# Side-chain swaps in a nanobody designed against an AB hydrolase-1 domain

The target was an AB hydrolase-1 domain-containing protein from Rotaria sp. Silwood2: MDSRAHGRSSSSSVNITYDLMTSDVVSLLDYLGFSKIHFVGWSDGGIIGLNLAMNYPDTLYSLFAFAAHYYSSGGNNAYMPPVFAAYFKRTQAEYEAFNPNKPYEIFLNDLLTMWANYPKWAKVDFEKIPSDLPVWIVAGDHEEVINREQTDTMAGWISQAGELILL

The starting nanobody, numbered sequentially along its chain: QVQLQESGGGLVQPGGSLRLSCAASGSISGFLLMGWYRQVPGKERELVATILDDGTTFFADSARGRFTISRGNAKNTVYLQMNNLKPEDTAVYYCWSMKNFGLPGFTWGQGTQVTVSS

Predicted starting complex, target first:
């Protein structure tokens, strides 16, 4: 029986792209010989960190999820510091250098689709996170990219979590 | 802060055409991407078309060949020309933008309804 049916097939709140990126992180840790790590994730990295905590908690000593959200429609109209604009352009250049024969259009369309629709987590998904795993849910003030409701909700759903609001 | 307003939706017969407009209030210089999503209730949002700051355009397979996307000149407006419309194109169409600093956030419009039926 395909083991993926047990680990991935039933979650309505986790899209395949985040699941794939999360499994790639696990594969990288196995390749490097690390059994457990402290994870700090920003934006999509924060969402991947939460996915690790839900589905591969034995890989984590602790999680710091910065500017993550649990539901894609909770995104925002806020702007980010200029460093994020440079990051976005660098990501395109890195993709083209690493993937010279694959259309950037397909990559960008997939990424934009993922951001418009995922994640779609509910409280039950956060209940998968072991209560002994240290978790910090971090965001800036309400002028930041992520709606404060997202941060407050996730911190409330993870009973052991700390919540940090940075200025 | 950019705010977006969609217009141009409506009821159209199969095979017909519509032109959607998305007007931005505020400066749109320096944004990286603008485009259109559509959503049928109960389904995921579908990317329809994207236009980059250099004029490059991308399309979903369902739209390629029938739709075109363009920017108005001075450039507070993005247009989606939709030709040969099919009942499957019925949805709420949302304009969106990602200005300079949009990761992970999008700026969304309020949506305009397109209904294709006889």
């Amino acid at each position: 029986m395909d083991s993926r049916a047990h680990g991935r097939s039933s979650s309505s709140s986790v899209n395949i792209t985040y699941d794939l990126m999360t499994s790639d992180v696990v594969s990288l840790l196995d390749y490097l010989g690390f059994s457990k790590i402290h994870f700090v994730g920003w934006s999509d990295g924060g969402i991947i960190g939460l996915n690790l905590a839900m589905n591969y908690p034995d890989t984590l000593y602790s999680l710091f999820a910065f500017a993550a959200h649990y539901y894609s429609s909770g995104g925002n109209n806020a702007y980010m510091p200029p460093v994020f604009a440079a990051y976005f352009k660098r990501t395109q250049a890195e993709y083209e250098a690493f993937n010279p024969n694959k259309p950037y259009e397909i990559f960008l369309n997939d990424l934009l689709t993922m951001w418009a629709n995922y994640p779609k987590w509910a409280k039950v998904d956060f209940e998968k996170i072991p209560s002994d795993l240290p978790v910090w849910i971090v965001a800036g003030d309400h002028e930041e990219v992520i709606n404060r409701e997202q941060t407050d909700t996730m911190a409330g759903w993870i009973s052991q979590a700390g919540e940090l609001i940075l200025l | 802060q950019v705010q977006l307003q969609e217009s141009g939706g409506g009821l159209v017969q199969p095979g017909g055409s519509l032109r959607l407009s998305c007007a931005a209030s505020g400066s749109i210089s320096g944004f990286l991407l603008m485009g259109w999503y559509r959503q049928v209730p109960g389904k995921e949002r579908e990317l329809v078309a994207t236009i980059l700051d250099d004029g490059t355009t991308f399309f979903a397979d369902s739209a390629r060949g029938r739709f075109t996307i363009s920017r108005g000149n001075a450039k507070n407006t993005v247009y989606l020309q939709m030709n040969n419309l099919k009942p499957e194109d019925t949805a709420v169409y949302y304009c969106w933008s990602m200005k300079n600093f949009g990761l992970p956030g999008f700026t969304w419009g309020q949506g305009t309804q397109v209904t294709v039926s006889s």

All structures and outcomes here came from a prediction model, not from measurement, and real binding may differ.

1. The first design changed the binder's leucine 103 to proline and proline 104 to glycine, both in CDR3. Predicted binding was greatly improved, and this became the current lead. Leu103 had rested against the target's Trp115, whereas Pro103 also reached Ser43, Asp44 and Ile47. Position 104 made only faint contact either way. Elsewhere in the loop, Met98 gained the target's Leu112, and Phe101 gained Leu108 and Leu111. Proline restricts a backbone and glycine frees it, so the pair may have let the loop seat more snugly.

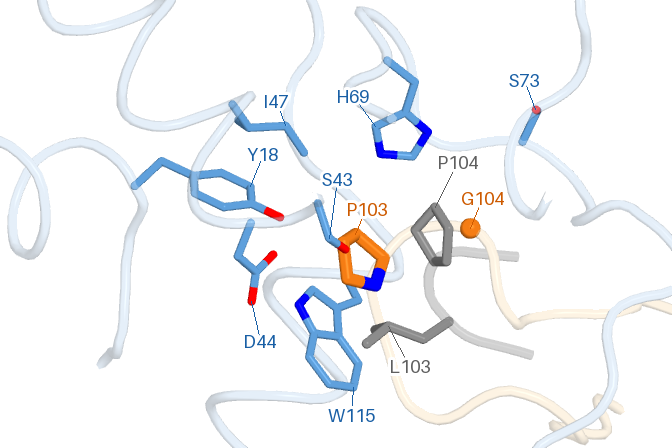
Leucine 103 to proline and proline 104 to glycine near the target's Ser43, Asp44, Ile47 and Trp115, with the old binder laid onto the new pose (old side chains gray, new orange, target residues blue). These views use one predicted model apiece and draw its polar contacts as dashes; the text counts only contacts that most of the models share.

2. Phenylalanine 59 to leucine in CDR2 came with phenylalanine 106 to tryptophan in CDR3. The design was far inferior to the current lead by the score. Phe59 had made backbone hydrogen bonds to the target's Glu105 and Asn109, while Phe106 had bonded to Gly75, backbone to backbone, and lain against Leu112, Trp115 and Ala116. The model could not place the new binder reliably, so contacts could not explain the loss.

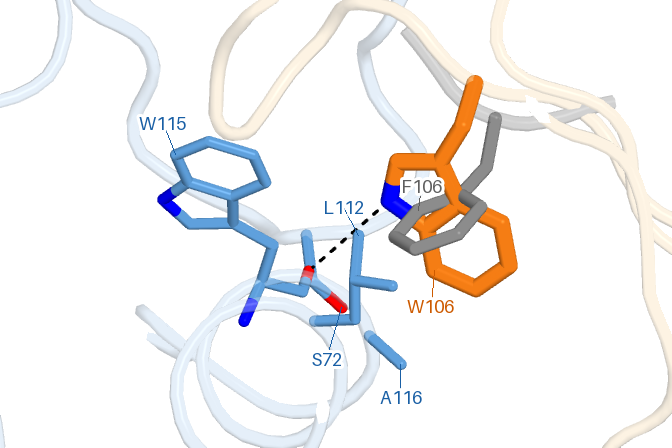
Phenylalanine 106 to tryptophan, with the target's Ser72, Leu112, Trp115 and Ala116.

3. Swapping phenylalanine 58 to methionine in CDR2 and phenylalanine 106 to tyrosine reduced predicted binding. Met58 kept the same target neighbors, Tyr104, Glu105 and Leu108. Tyr106 hydrogen-bonded to the target's Leu112 backbone but gave up its nonpolar contact there and the bond to Gly75. The added hydroxyl may have displaced a well-seated ring, though the methionine could also have contributed.

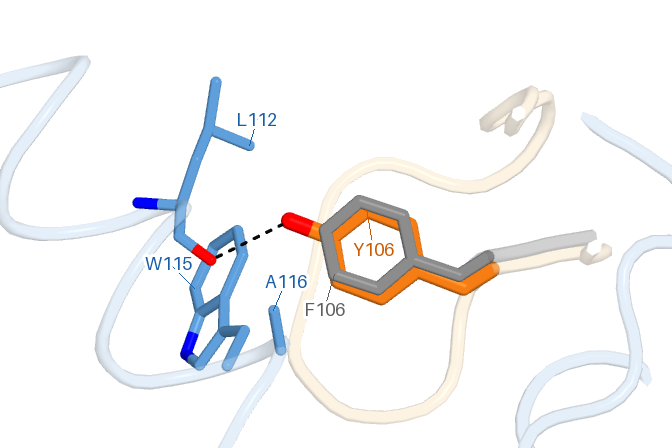
Phenylalanine 106 to tyrosine beside the target's Leu112, Trp115 and Ala116.

4. Next came methionine 98 to tryptophan and asparagine 100 to phenylalanine, both in CDR3. Predicted binding was sharply reduced. Trp98 traded the target's Leu112 for Phe88, and Phe100 left Ala78 to reach Pro81, Phe84 and Glu144. Meanwhile the binder's Leu33, Phe58 and Phe59 lost contacts with the target helix bearing Tyr104, Leu108 and Asn109. The bulky rings may have found new partners by levering the binder away from that helix.

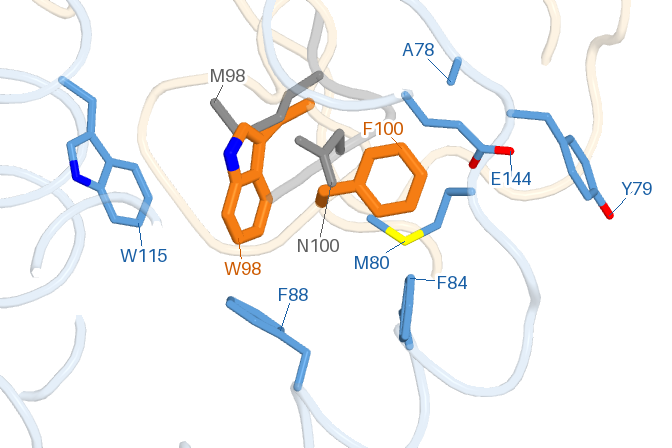
Methionine 98 to tryptophan and asparagine 100 to phenylalanine among the target's Ala78, Phe84, Phe88, Trp115 and Glu144.

5. This design carried leucine 32 to aspartate in CDR1 and aspartate 53 to asparagine in CDR2. By the score, it was inferior to the current lead. Leu32 had nestled against the target's Met80, Ala85 and Phe88, but Asp32 only grazed Met80, as might be expected of a charged group facing a greasy patch. Neutral Asn53 also lost the salt bridge to the target's Lys89.

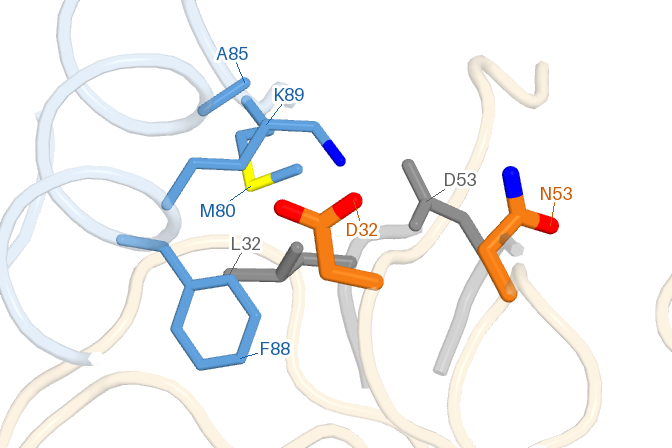
Leucine 32 to aspartate and aspartate 53 to asparagine, with the target's Met80, Ala85, Phe88 and Lys89.

6. Aspartate 53 to asparagine returned alongside two CDR3 swaps, asparagine 100 to glycine and glycine 105 to glutamine. Predicted binding was essentially unchanged, and the current lead stayed. Gly100 formed backbone hydrogen bonds with the target's Asn77 and Ala78, and Gln105 bonded to the backbones of Asn77 and Val145. These gains may have offset the lost salt bridge and the binder's Phe106 parting from Gly75 and Leu112. The bridge was apparently dispensable here, which cast suspicion on Asp32 in the previous design.

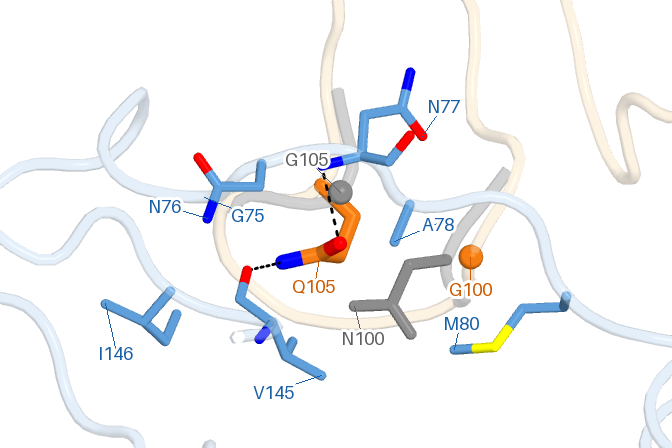
Asparagine 100 to glycine and glycine 105 to glutamine near the target's Asn77, Ala78 and Val145.

7. Each binding loop took a swap: serine 29 to asparagine in CDR1, phenylalanine 58 to tyrosine in CDR2 and lysine 99 to isoleucine in CDR3. Predicted binding improved, and all three entered the current lead. Ser29 had lacked a lasting partner, but Asn29 met the target's Tyr79 and Met80 and hydrogen-bonded to the Met80 backbone. Ile99 settled against Asn77, Tyr79 and Met80, a loop that lysine had only brushed. Tyr58 kept its predecessor's contacts, so a firmer hold on that target loop seemed the likelier explanation.

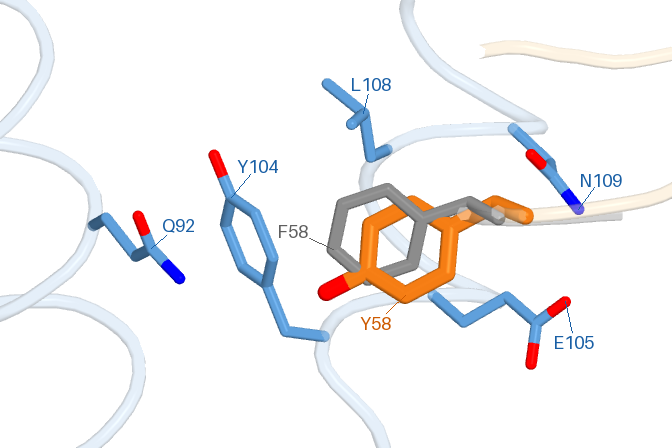
Phenylalanine 58 to tyrosine beside the target's Tyr104, Glu105 and Leu108.

8. Asparagine 29 to serine and tyrosine 58 to phenylalanine restored two starting residues, while phenylalanine 101 to methionine altered CDR3. The result was inferior by the score. Ser29 lost its hold on the target's Met80, and position 58 kept the same neighbors. Phe101 had spanned the target's Phe88, Leu108, Leu111 and Trp115, but the slimmer methionine missed both leucines. Either loss could have mattered.

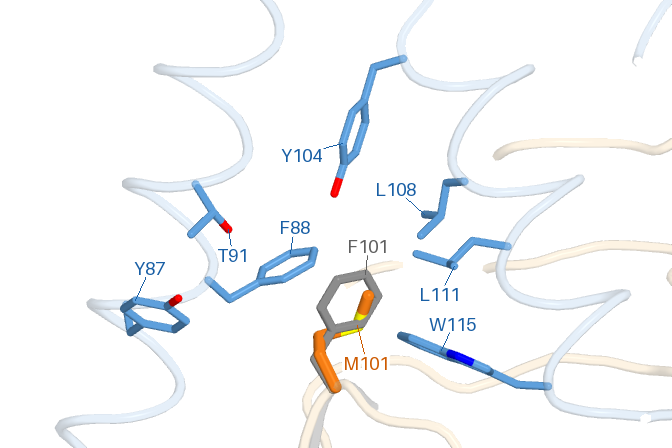
Phenylalanine 101 to methionine among the target's Phe88, Leu108, Leu111 and Trp115.

9. With isoleucine 99 to lysine and phenylalanine 101 to methionine, predicted binding was reduced. Met101 again fell short of the target's Leu108 and Leu111. Lys99 only skimmed the target loop from Asn77 to Met80, and the binder's Asn29 let go of Met80 too. That hinted that a compact, nonpolar residue at 99 helped hold its CDR1 neighbor in place.

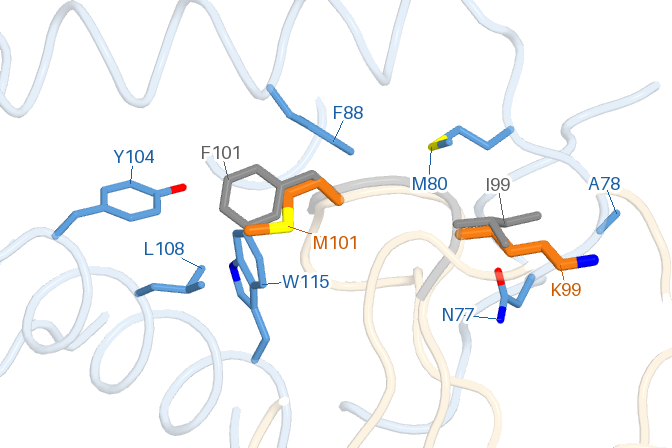
Isoleucine 99 to lysine and phenylalanine 101 to methionine, with the target's Asn77, Met80, Phe88, Leu108 and Trp115.

10. Two swaps introduced the same residue: threonine 50 to tryptophan in CDR2 and isoleucine 99 to tryptophan. This design was far inferior by the score. Where Thr50 had just grazed the target's Leu112, Trp50 pressed against Phe88, Leu108 and Leu112 and hydrogen-bonded to Asn109. Trp99 left Asn77 and Tyr79 and extended toward Pro81, Glu144 and Val145. However, the binder's Asn29 and framework Arg45 lost their hydrogen bonds to the backbones of Met80 and Ala116, respectively. The extra bulk may have disturbed the wider fit.

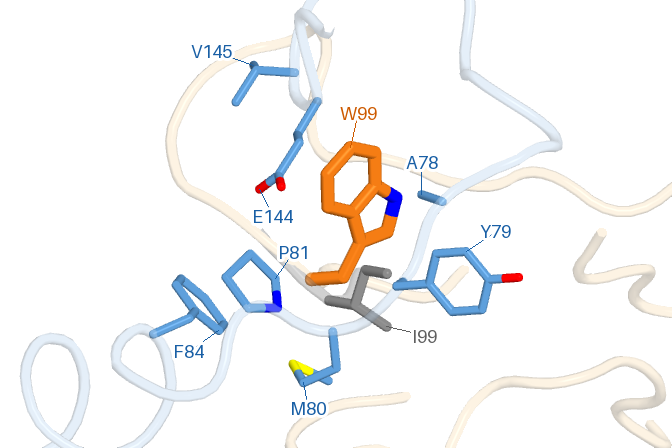
Isoleucine 99 to tryptophan near the target's Ala78, Met80, Pro81, Glu144 and Val145.

11. Serine 27 to glutamine in CDR1 joined tyrosine 58 to threonine and phenylalanine 101 to leucine. Predicted binding was greatly reduced. Position 27 stayed at the fringe, near the target's Ala78. Thr58 gained a hydrogen bond to Asn109 but lost Tyr104 and Leu108, while Leu101 lost Leu108 and Leu111. Removing both aromatic rings probably left this hydrophobic face of the target poorly covered.

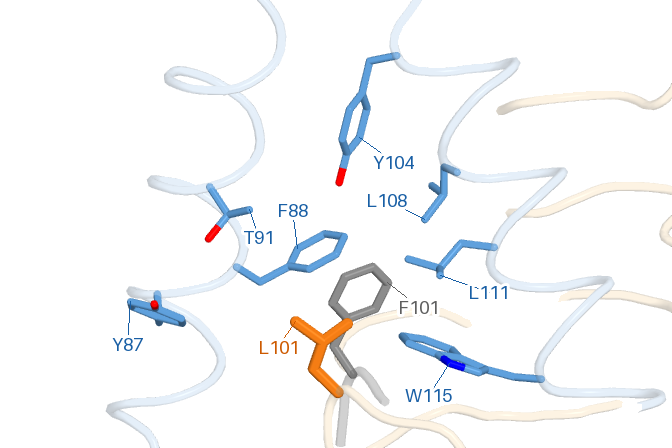
Phenylalanine 101 to leucine, with the target's Phe88, Leu108, Leu111 and Trp115.

12. Changing phenylalanine 101 to histidine and glycine 104 to leucine gave a design inferior by the score. The binder shifted on the target, and His101 kept no stable contact. Leu104 lay against the target's Asn77, away from glycine's place near His69, Val145 and Ile146, and the binder's Asn29 lost Tyr79 and Met80. A polar ring may have suited the hydrophobic pocket poorly, or the loop may have needed glycine's flexibility.

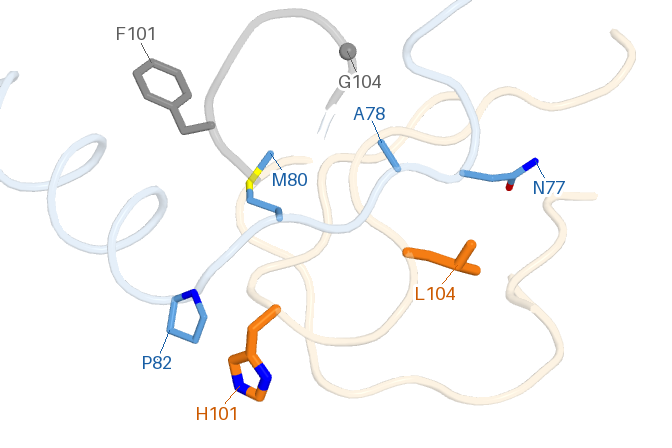
Phenylalanine 101 to histidine and glycine 104 to leucine near the target's Asn77, Ala78, Met80 and Pro82, with the old binder laid onto the new pose.

13. Tryptophan 96 to phenylalanine, at the base of CDR3, was paired with phenylalanine 101 to isoleucine. Predicted binding was reduced. The smaller Phe96 scarcely reached the target's Leu112, on which tryptophan had rested. Ile101 picked up Tyr87 but, like methionine and leucine, missed Leu108 and Leu111. Being hydrophobic was apparently not enough without phenylalanine's reach.

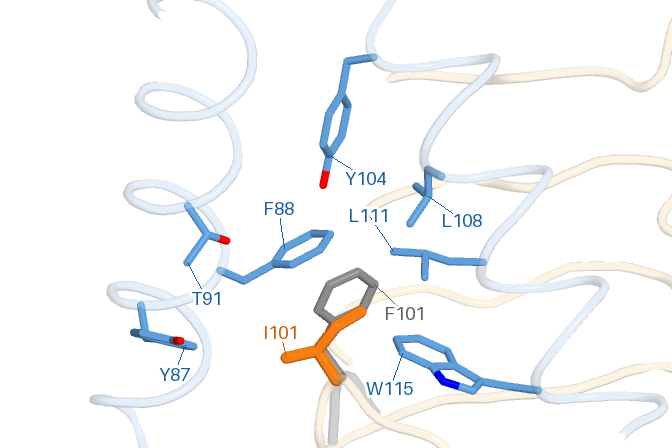
Phenylalanine 101 to isoleucine among the target's Tyr87, Phe88, Leu108, Leu111 and Trp115.

14. This design combined isoleucine 99 to tyrosine with phenylalanine 106 to tyrosine. It proved far inferior to the current lead by the score. Tyr99 made only glancing contact with the target loop that isoleucine had held, and the binder's Asn29 lost its bond to Met80. Tyr106 hydrogen-bonded to the backbones of Ser72 and Trp115 but abandoned the Gly75 bond and the nonpolar contacts with Leu112, Trp115 and Ala116. The new bonds seemingly did not repay the lost fit.

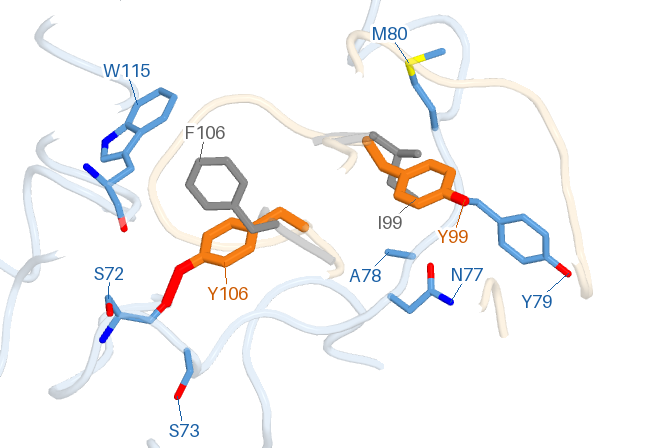
Isoleucine 99 to tyrosine and phenylalanine 106 to tyrosine, with the target's Ser72, Asn77, Tyr79, Met80 and Trp115.

15. Leucine 52 to alanine in CDR2 came with methionine 98 to lysine. The design was superior by the score and became the current lead. Both positions actually gave up contact: Ala52 only brushed the target's Phe88, and Lys98 kept Leu112 but lost Trp115. Elsewhere, the binder's Gly30 gained a backbone hydrogen bond with Ala78, Phe31 met the same residue, and Thr50 closed on Leu112, although other contacts slipped, including Phe106 with Leu112. The binder may have settled more comfortably, but the contacts gave no clear explanation.

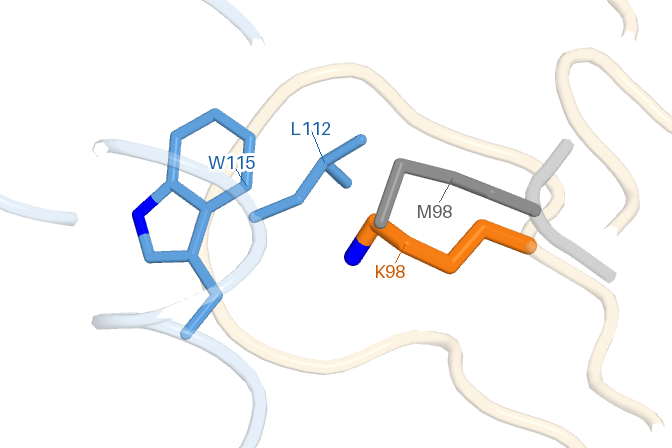
Methionine 98 to lysine beside the target's Leu112 and Trp115.

16. Alanine 52 to arginine and glycine 105 to phenylalanine reduced predicted binding. Arg52 lay against the target's Phe88, hydrogen-bonded to Gln92 and formed a salt bridge with Glu105. Phe105 covered Val145 and Ile146, where glycine had hardly made contact. Yet the newly gained contacts of the binder's Gly30, Phe31 and Thr50 all vanished, suggesting that the larger side chains undid the previous settling.

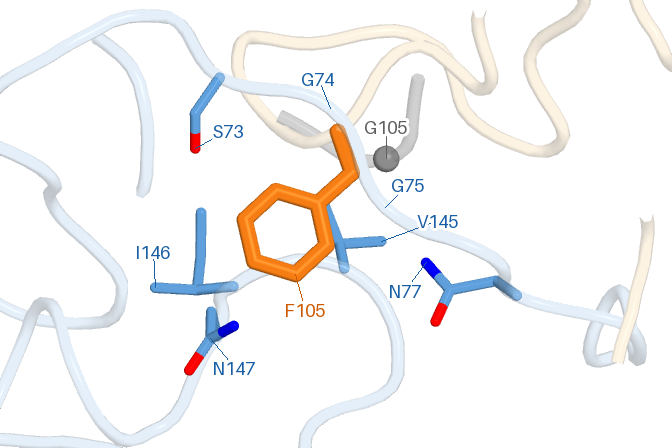
Glycine 105 to phenylalanine near the target's Gly75, Asn77, Val145 and Ile146.

Design 15 was the best overall, with a confidently modelled interface and predicted binding far above the start. It carried Asn29, Ala52, Tyr58, Lys98, Ile99, Pro103 and Gly104.

Its sequence: QVQLQESGGGLVQPGGSLRLSCAASGSINGFLLMGWYRQVPGKERELVATIADDGTTYFADSARGRFTISRGNAKNTVYLQMNNLKPEDTAVYYCWSKINFGPGGFTWGQGTQVTVSS

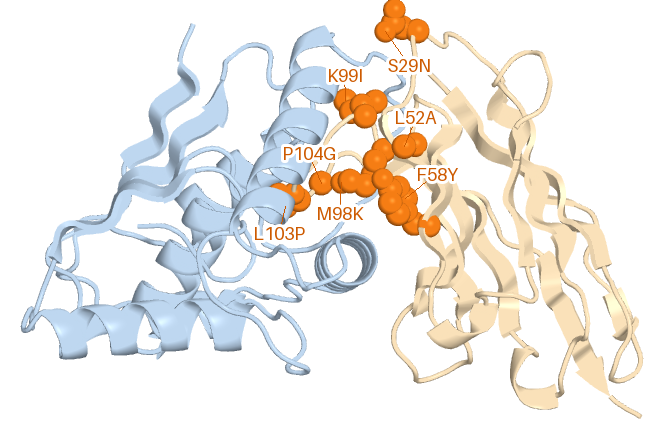
The whole final complex, with the target pale blue, the binder pale orange and side chains that differ from the start as orange spheres.

For this target, the predictions favored close hydrophobic fit around Phe88, Leu108, Leu111, Leu112 and Trp115, though swaps always came in groups and individual preferences remain inferences. On the binder, that meant phenylalanine at 101 and 106, tryptophan at 96, leucine at 32 and an aromatic ring at 58. Proline at 103, followed by glycine, carried CDR3 to the target's Ser43, Asp44 and Ile47.

The target loop from Gly75 to Met80 offered a further hold, favoring backbone hydrogen bonds from the binder's Asn29, Gly30 and Phe106, with compact isoleucine at 99. The binder's framework Tyr37, Glu44, Arg45 and Arg64 supplied polar contacts but were never varied.

The predictions disfavored designs with a smaller or polar residue at binder position 101, a charge at 32, tyrosine or tryptophan at 106, or bulky replacements at 50, 52 and 98 to 100. New contacts at a swapped residue were a poor guide when established ones elsewhere were lost.